# Nanobody substitutions against a peptidoglycan deacetylase

An arginine on a target loop stands out at this site, surrounded by aromatic, acidic and polar side chains from the nanobody's CDR2. The target is peptidoglycan-N-acetylglucosamine deacetylase from Thermomonosporaceae. All structures and outcomes here come from prediction, not measurement.

Target sequence: MTAGTGAPRHIDCAKQKCVALTFDDGPGPKTGTLLRMLAERGVRATFFVVGRNAAAQPAVIRREIADGHVVGNHSWSHADLGRASAATVRSELLRTQRAVRRAAGVTPVLMRPPYGSTDRTVAAVTRELGLAQILWAVDPLDWKDRNSGIVTRRVVRGTKPGYIVLMHDIHPTTVAAVPAIIRALKAKGYVFATVPELLGTHLKPGHRYTMRKH

Starting nanobody: DVQLVESGGGLVQPGGSLRLSCAASGFTFSDYSMGWFRQAPGKEREFIGAIFSDDDTEFYAVSEWGRFTISRDNSKNTLYLQMNSLRPEDTAVYYCAARTRGSVKEASTYDYWGQGTLVTVSS

Numbering is sequential along each chain and follows no antibody scheme. Each trial is compared with the parent sequence, meaning the best design so far.

## Trial 1: D31L

D31L replaces a CDR1 aspartate that grazes target Arg120. Following this substitution, the nanobody is predicted to bind far less tightly. It can no longer be placed reliably on the target, perhaps because leucine removes a negative charge near the arginine.

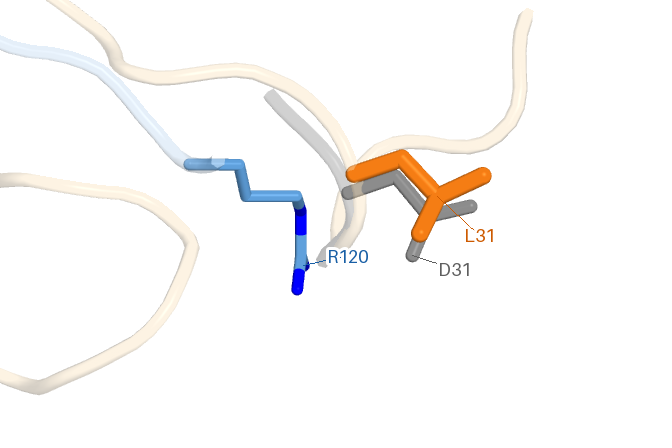
D31L beside target Arg120, with the old side chain gray, the new one orange and target residues blue. Only one of the repeated predictions is pictured each time, with dashes for its possible hydrogen bonds; the discussion ignores those that don't recur across predictions.

## Trial 2: F59T

F59T shrinks a CDR2 residue that rests against target Leu135 and Trp136. As a result, predicted affinity drops sharply. Threonine only skims target Trp136 and Thr210. Binder Lys105 gains contact with target Trp136 and a salt bridge to Asp139, but these apparently cannot replace the ring's hydrophobic packing.

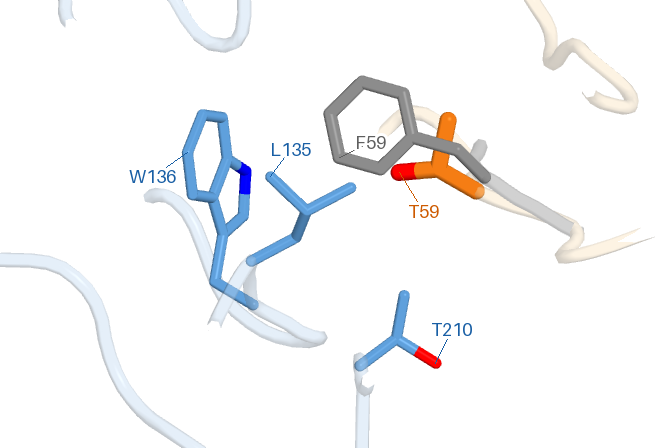
F59T with target Leu135, Trp136 and Thr210.

## Trial 3: G102E

G102E alters a CDR3 glycine whose backbone hydrogen-bonds to that of target Gly82. It appears highly detrimental to modelled binding. No dependable complex emerges, suggesting that this close backbone approach leaves little room for a side chain.

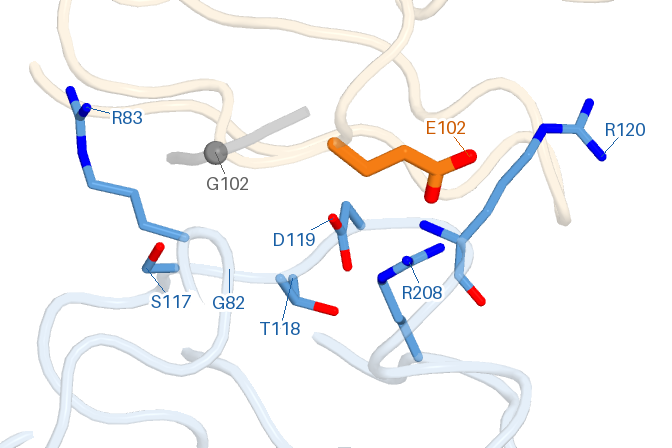
G102E, laid onto the parent's pose, with target residues including Gly82, Arg83 and Ser117.

## Trial 4: F59Y

F59Y adds a hydroxyl to the ring lying against target Leu135 and Trp136. The predicted verdict is a greatly impaired binder. Tyrosine keeps the Trp136 contact but loses Leu135, so the patch seems to prefer a wholly nonpolar ring.

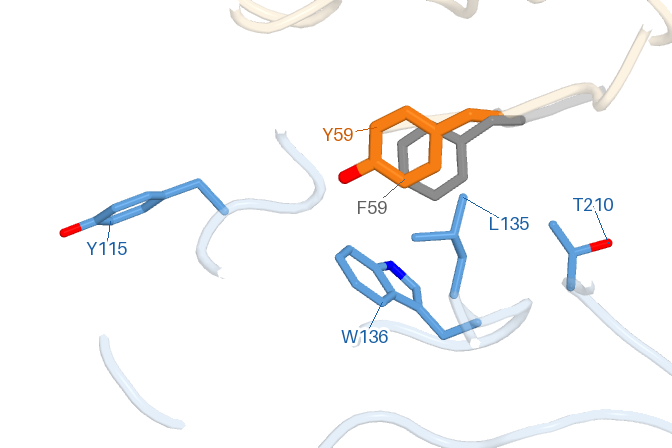
F59Y with target Tyr115, Leu135, Trp136 and Thr210.

## Trial 5: R101Y

R101Y replaces a CDR3 arginine in light contact with target Gly82 and Asp119. The variant is expected to bind much less tightly, and its placement is uncertain. Such faint contacts explain little, though lost attraction to the acidic Asp119 may contribute.

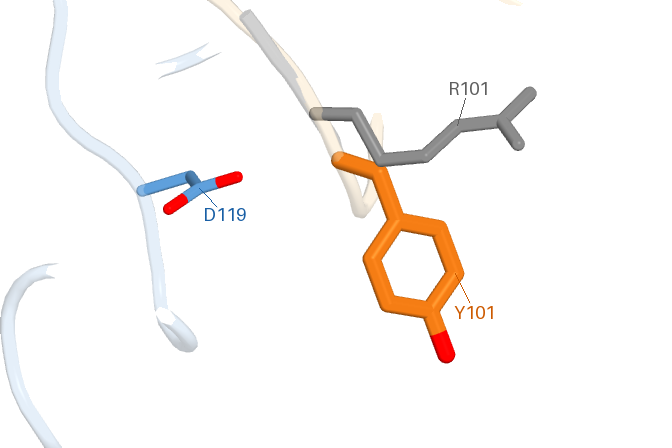
R101Y with target Asp119.

## Trial 6: G102N

G102N puts a neutral amide on the glycine that pairs with target Gly82. Computed affinity falls steeply, and no binding mode is convincing. Glutamate's charge is therefore unlikely to be the whole problem in trial 3, and glycine's size or backbone flexibility probably matters.

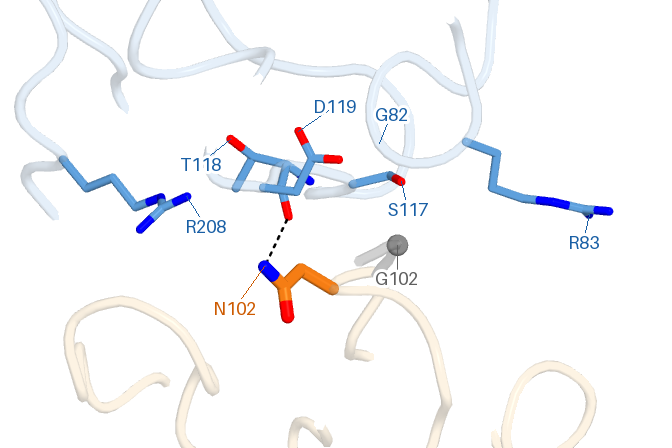
G102N with target residues including Gly82, Arg83 and Ser117.

## Trial 7: T109N

T109N changes a CDR3 threonine that brushes target Arg83. It appears beneficial to predicted binding and joins the parent sequence. Asparagine hydrogen-bonds to Arg83, probably because its amide oxygen is a well-placed acceptor for the arginine.

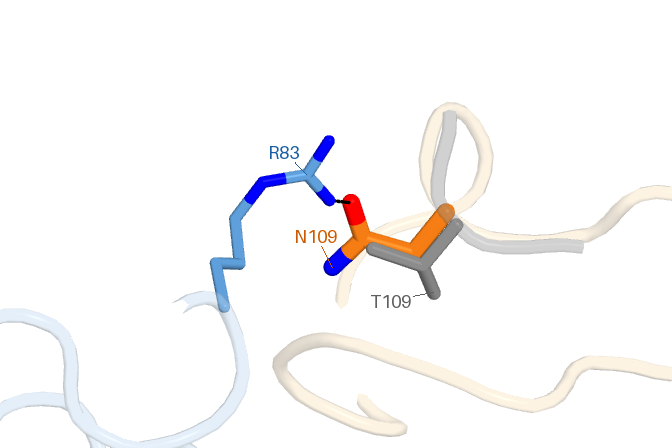
T109N with target Arg83.

## Trial 8: K105F

K105F replaces a CDR3 lysine that, in the current parent, only grazes target Tyr115 and Trp136. The computed verdict is a roughly equivalent binder, and the substitution is not kept. Phenylalanine packs against both rings, but binder Ser53 loses its hydrogen bond to target Arg120, possibly cancelling the gain.

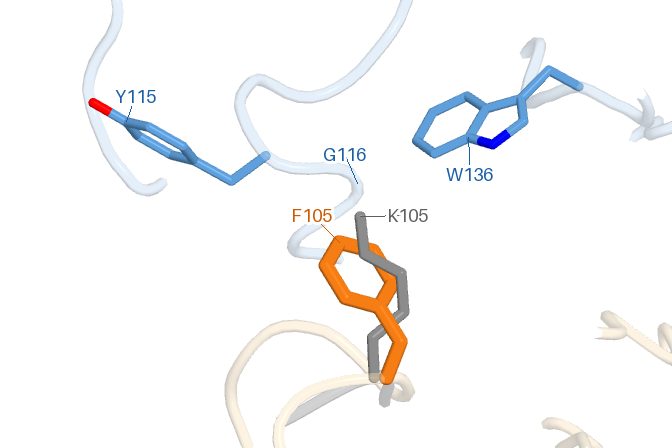
K105F with target Tyr115, Gly116 and Trp136.

## Trial 9: N109Q

N109Q lengthens the side chain that hydrogen-bonds to target Arg83. Following this change, the nanobody is predicted to bind less tightly. Glutamine makes only glancing contact with target Asp80, Arg83 and Ser117, so the extra methylene likely carries the amide out of position.

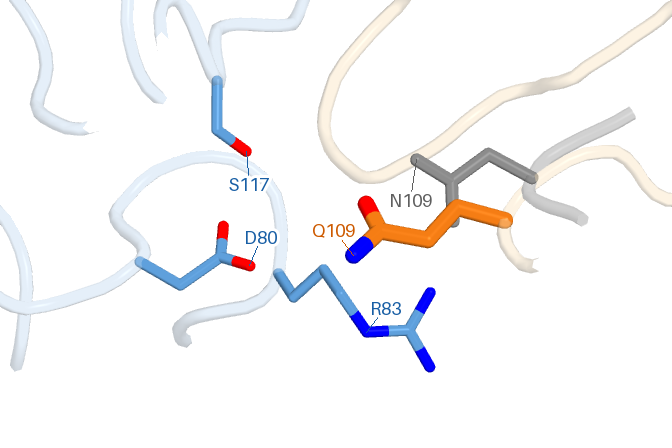
N109Q with target Asp80, Arg83 and Ser117.

## Trial 10: G102L

G102L places a hydrophobic side chain where the binder's backbone meets target Gly82. As a result, predicted affinity decreases greatly, again without a reliable complex. Acidic, polar and nonpolar replacements all fare alike, which points to a need for glycine itself.

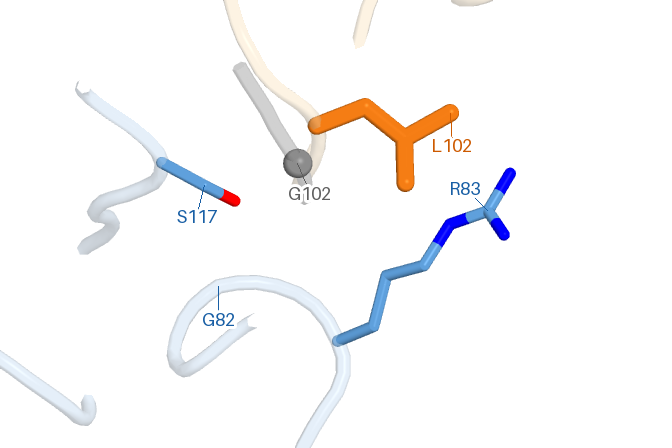
G102L with target Gly82, Arg83 and Ser117.

## Trial 11: R99G

R99G removes a CDR3 side chain that hydrogen-bonds to the backbone of target Thr118. It appears strongly detrimental to computed binding. Glycine makes no lasting target contact and may also loosen the loop.

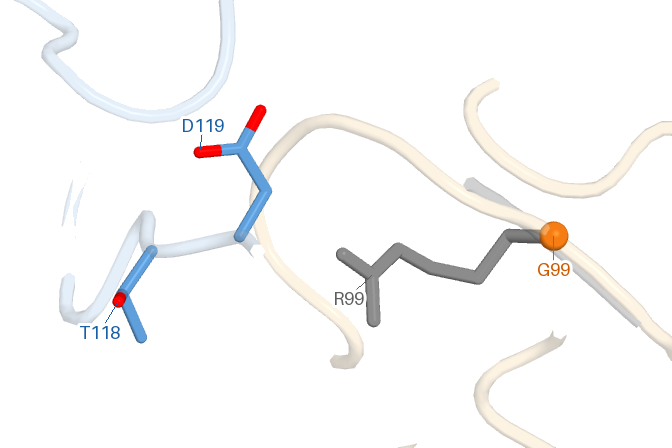
R99G with target Thr118 and Asp119.

## Trial 12: S53D/V104M/K105F

S53D/V104M/K105F spans CDR2 and CDR3. In the parent, Ser53 hydrogen-bonds to target Arg120, Val104 has no consistent partner, and Lys105 skims target Tyr115 and Trp136. The predicted verdict is an improved binder, which becomes the parent sequence.

Binder Asp53 lies against target Arg120 and forms a salt bridge with it. The methionine brushes target Gly116 and Leu135, and the phenylalanine rests on Trp136. K105F alone makes little difference, so the salt bridge is a plausible contributor, but no trial isolates it.

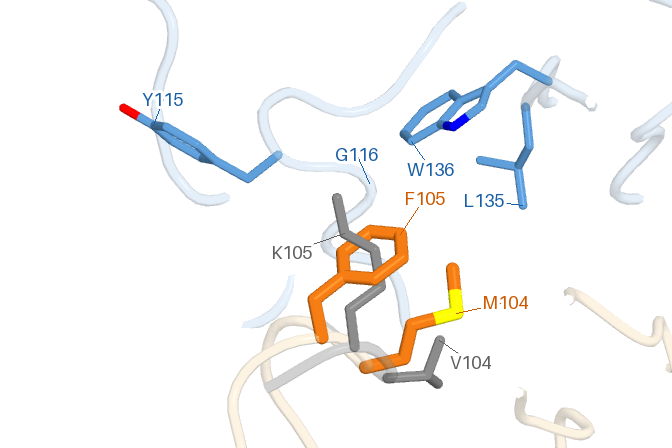
K105F and V104M with target Tyr115, Gly116, Leu135 and Trp136.

## Trial 13: D54S/F105Q/N109D

Before D54S/F105Q/N109D, binder Asp54 contacts target Arg120 and forms a salt bridge with Arg208. Binder Phe105 sits on target Trp136, and binder Asn109 hydrogen-bonds to target Arg83. Following these substitutions, the nanobody is expected to bind far less tightly.

The serine retains only a trace of contact with target Arg208, as does the glutamine with Tyr115 and Trp136. The hydrogen bond to target Ser117 shifts from binder Ser103 to Gly102, and Ser103 loses its packing there. A new salt bridge from binder Asp109 to target Arg83 apparently cannot offset these losses, whose separate costs are unknown.

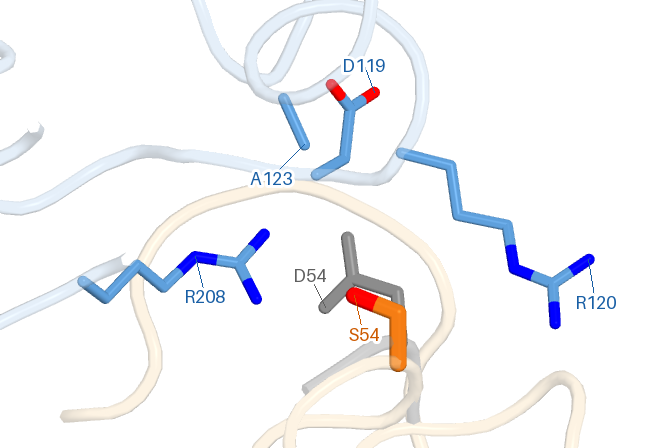
D54S with target Asp119, Arg120, Ala123 and Arg208.

## Trial 14: D53V/S103Y/N109S

D53V/S103Y/N109S changes the aspartate paired with target Arg120, the serine hydrogen-bonded to target Tyr115 and Ser117, and the asparagine bonded to target Arg83. As a result, modelled affinity decreases sharply.

Valine cannot form the salt bridge, and tyrosine trades the old hydrogen bonds for packing against Tyr115, while the new serine still bonds to Arg83. Elsewhere, binder Ser30 and Trp65 lose hydrogen bonds to target Arg120 and Ala137, and binder Val62 leaves target Val138. Lost charge and added bulk may together shift the interface.

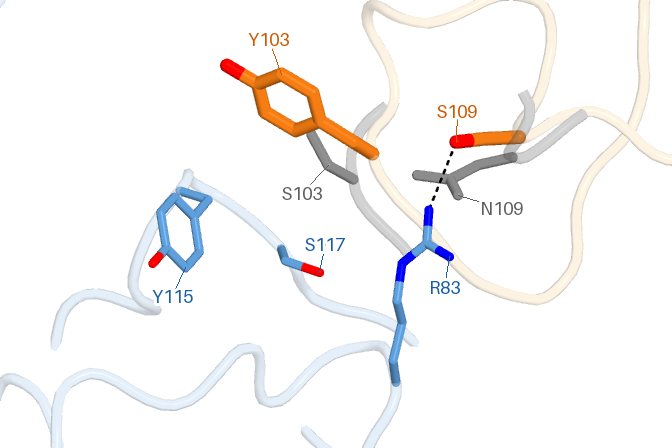
S103Y and N109S with target Arg83, Tyr115 and Ser117.

## Trial 15: D53N/E58R/S103G

D53N/E58R/S103G alters the same partners of target Arg120, Tyr115 and Ser117, plus a CDR2 glutamate that grazes target Thr210. The combination appears detrimental to predicted binding.

Asparagine gives up the salt bridge, and the new arginine still only grazes Thr210. Glycine keeps the backbone bond to Ser117 but not the bond to Tyr115. Binder Phe52, Val62 and Trp65 also lose some packing, and no single substitution can be blamed.

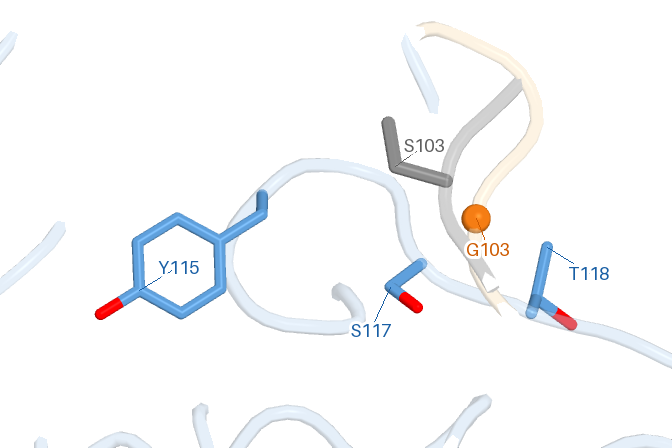
S103G with target Tyr115, Ser117 and Thr118.

## Trial 16: D31T

D31T replaces the CDR1 aspartate at the fringe of target Arg120. The predicted verdict is an equivalent binder, so the parent sequence stays. Threonine touches Arg120 just as lightly. Charge thus seems dispensable here, and trial 1 may instead reflect leucine's hydrophobic bulk or the different parent.

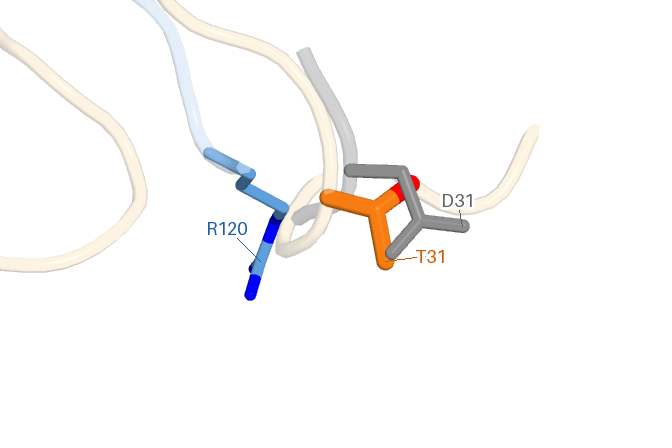
D31T with target Arg120.

## Trial 17: D56G

D56G removes a CDR2 side chain with no stable target contact. Following this substitution, the nanobody is predicted to bind more tightly, and the change is kept. Glycine has no stable contact either, and binder Phe52 loses its packing on target Leu135. The contacts do not explain the gain, though glycine may ease the loop's turn.

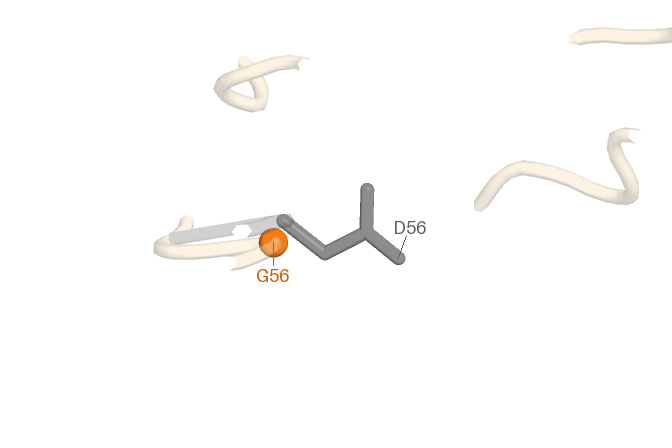
D56G, with no target residue close enough to draw.

## The resulting design

The best design carries S53D/D56G/V104M/K105F/T109N. It is predicted to bind far better than the starting nanobody, and its interface is modelled with confidence.

Final sequence: DVQLVESGGGLVQPGGSLRLSCAASGFTFSDYSMGWFRQAPGKEREFIGAIFDDDGTEFYAVSEWGRFTISRDNSKNTLYLQMNSLRPEDTAVYYCAARTRGSMFEASNYDYWGQGTLVTVSS

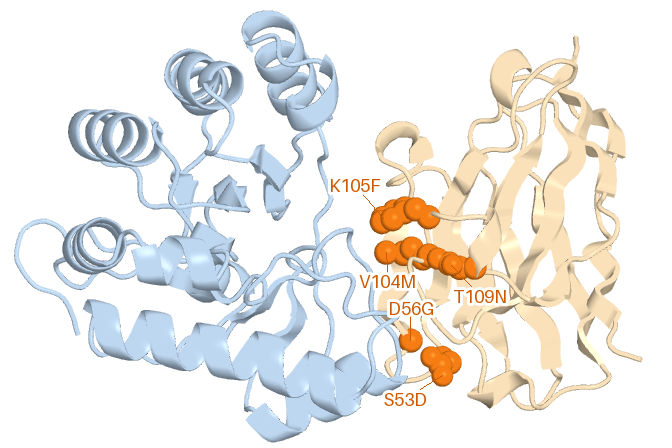
The whole complex, with the target pale blue, the binder pale orange and the substituted side chains as orange spheres.

## What this target wants from a binder

The predictions favor acids and hydrogen-bond acceptors facing the target's arginines. Binder Asp53 pairs with target Arg120, and binder Asp54 and Asp55 pair with target Arg208, which also meets binder Phe52 and Thr57. Opposite target Arg83, asparagine at position 109 does better than threonine or glutamine.

Nonpolar target surfaces take aromatic rings. Binder Phe59 covers target Leu135 and Trp136, and framework Trp65 covers target Ala137, Thr210 and Met211. Binder Phe105 adds packing but shows no benefit alone.

In CDR3, the predictions favor Gly102 against target Gly82, Arg99 at the backbone of target Thr118, and Arg101, which forms a salt bridge with target Asp119 in the final model. Away from the contacts, they prefer glycine to aspartate at binder position 56.

They disfavor a side chain at binder position 102, a smaller or hydroxylated residue at 59, leucine at 31, and loss of the arginine at 99 or 101. Removing the acid at 53 or 54, or replacing Ser103, also looks costly, although that evidence comes only from combined substitutions.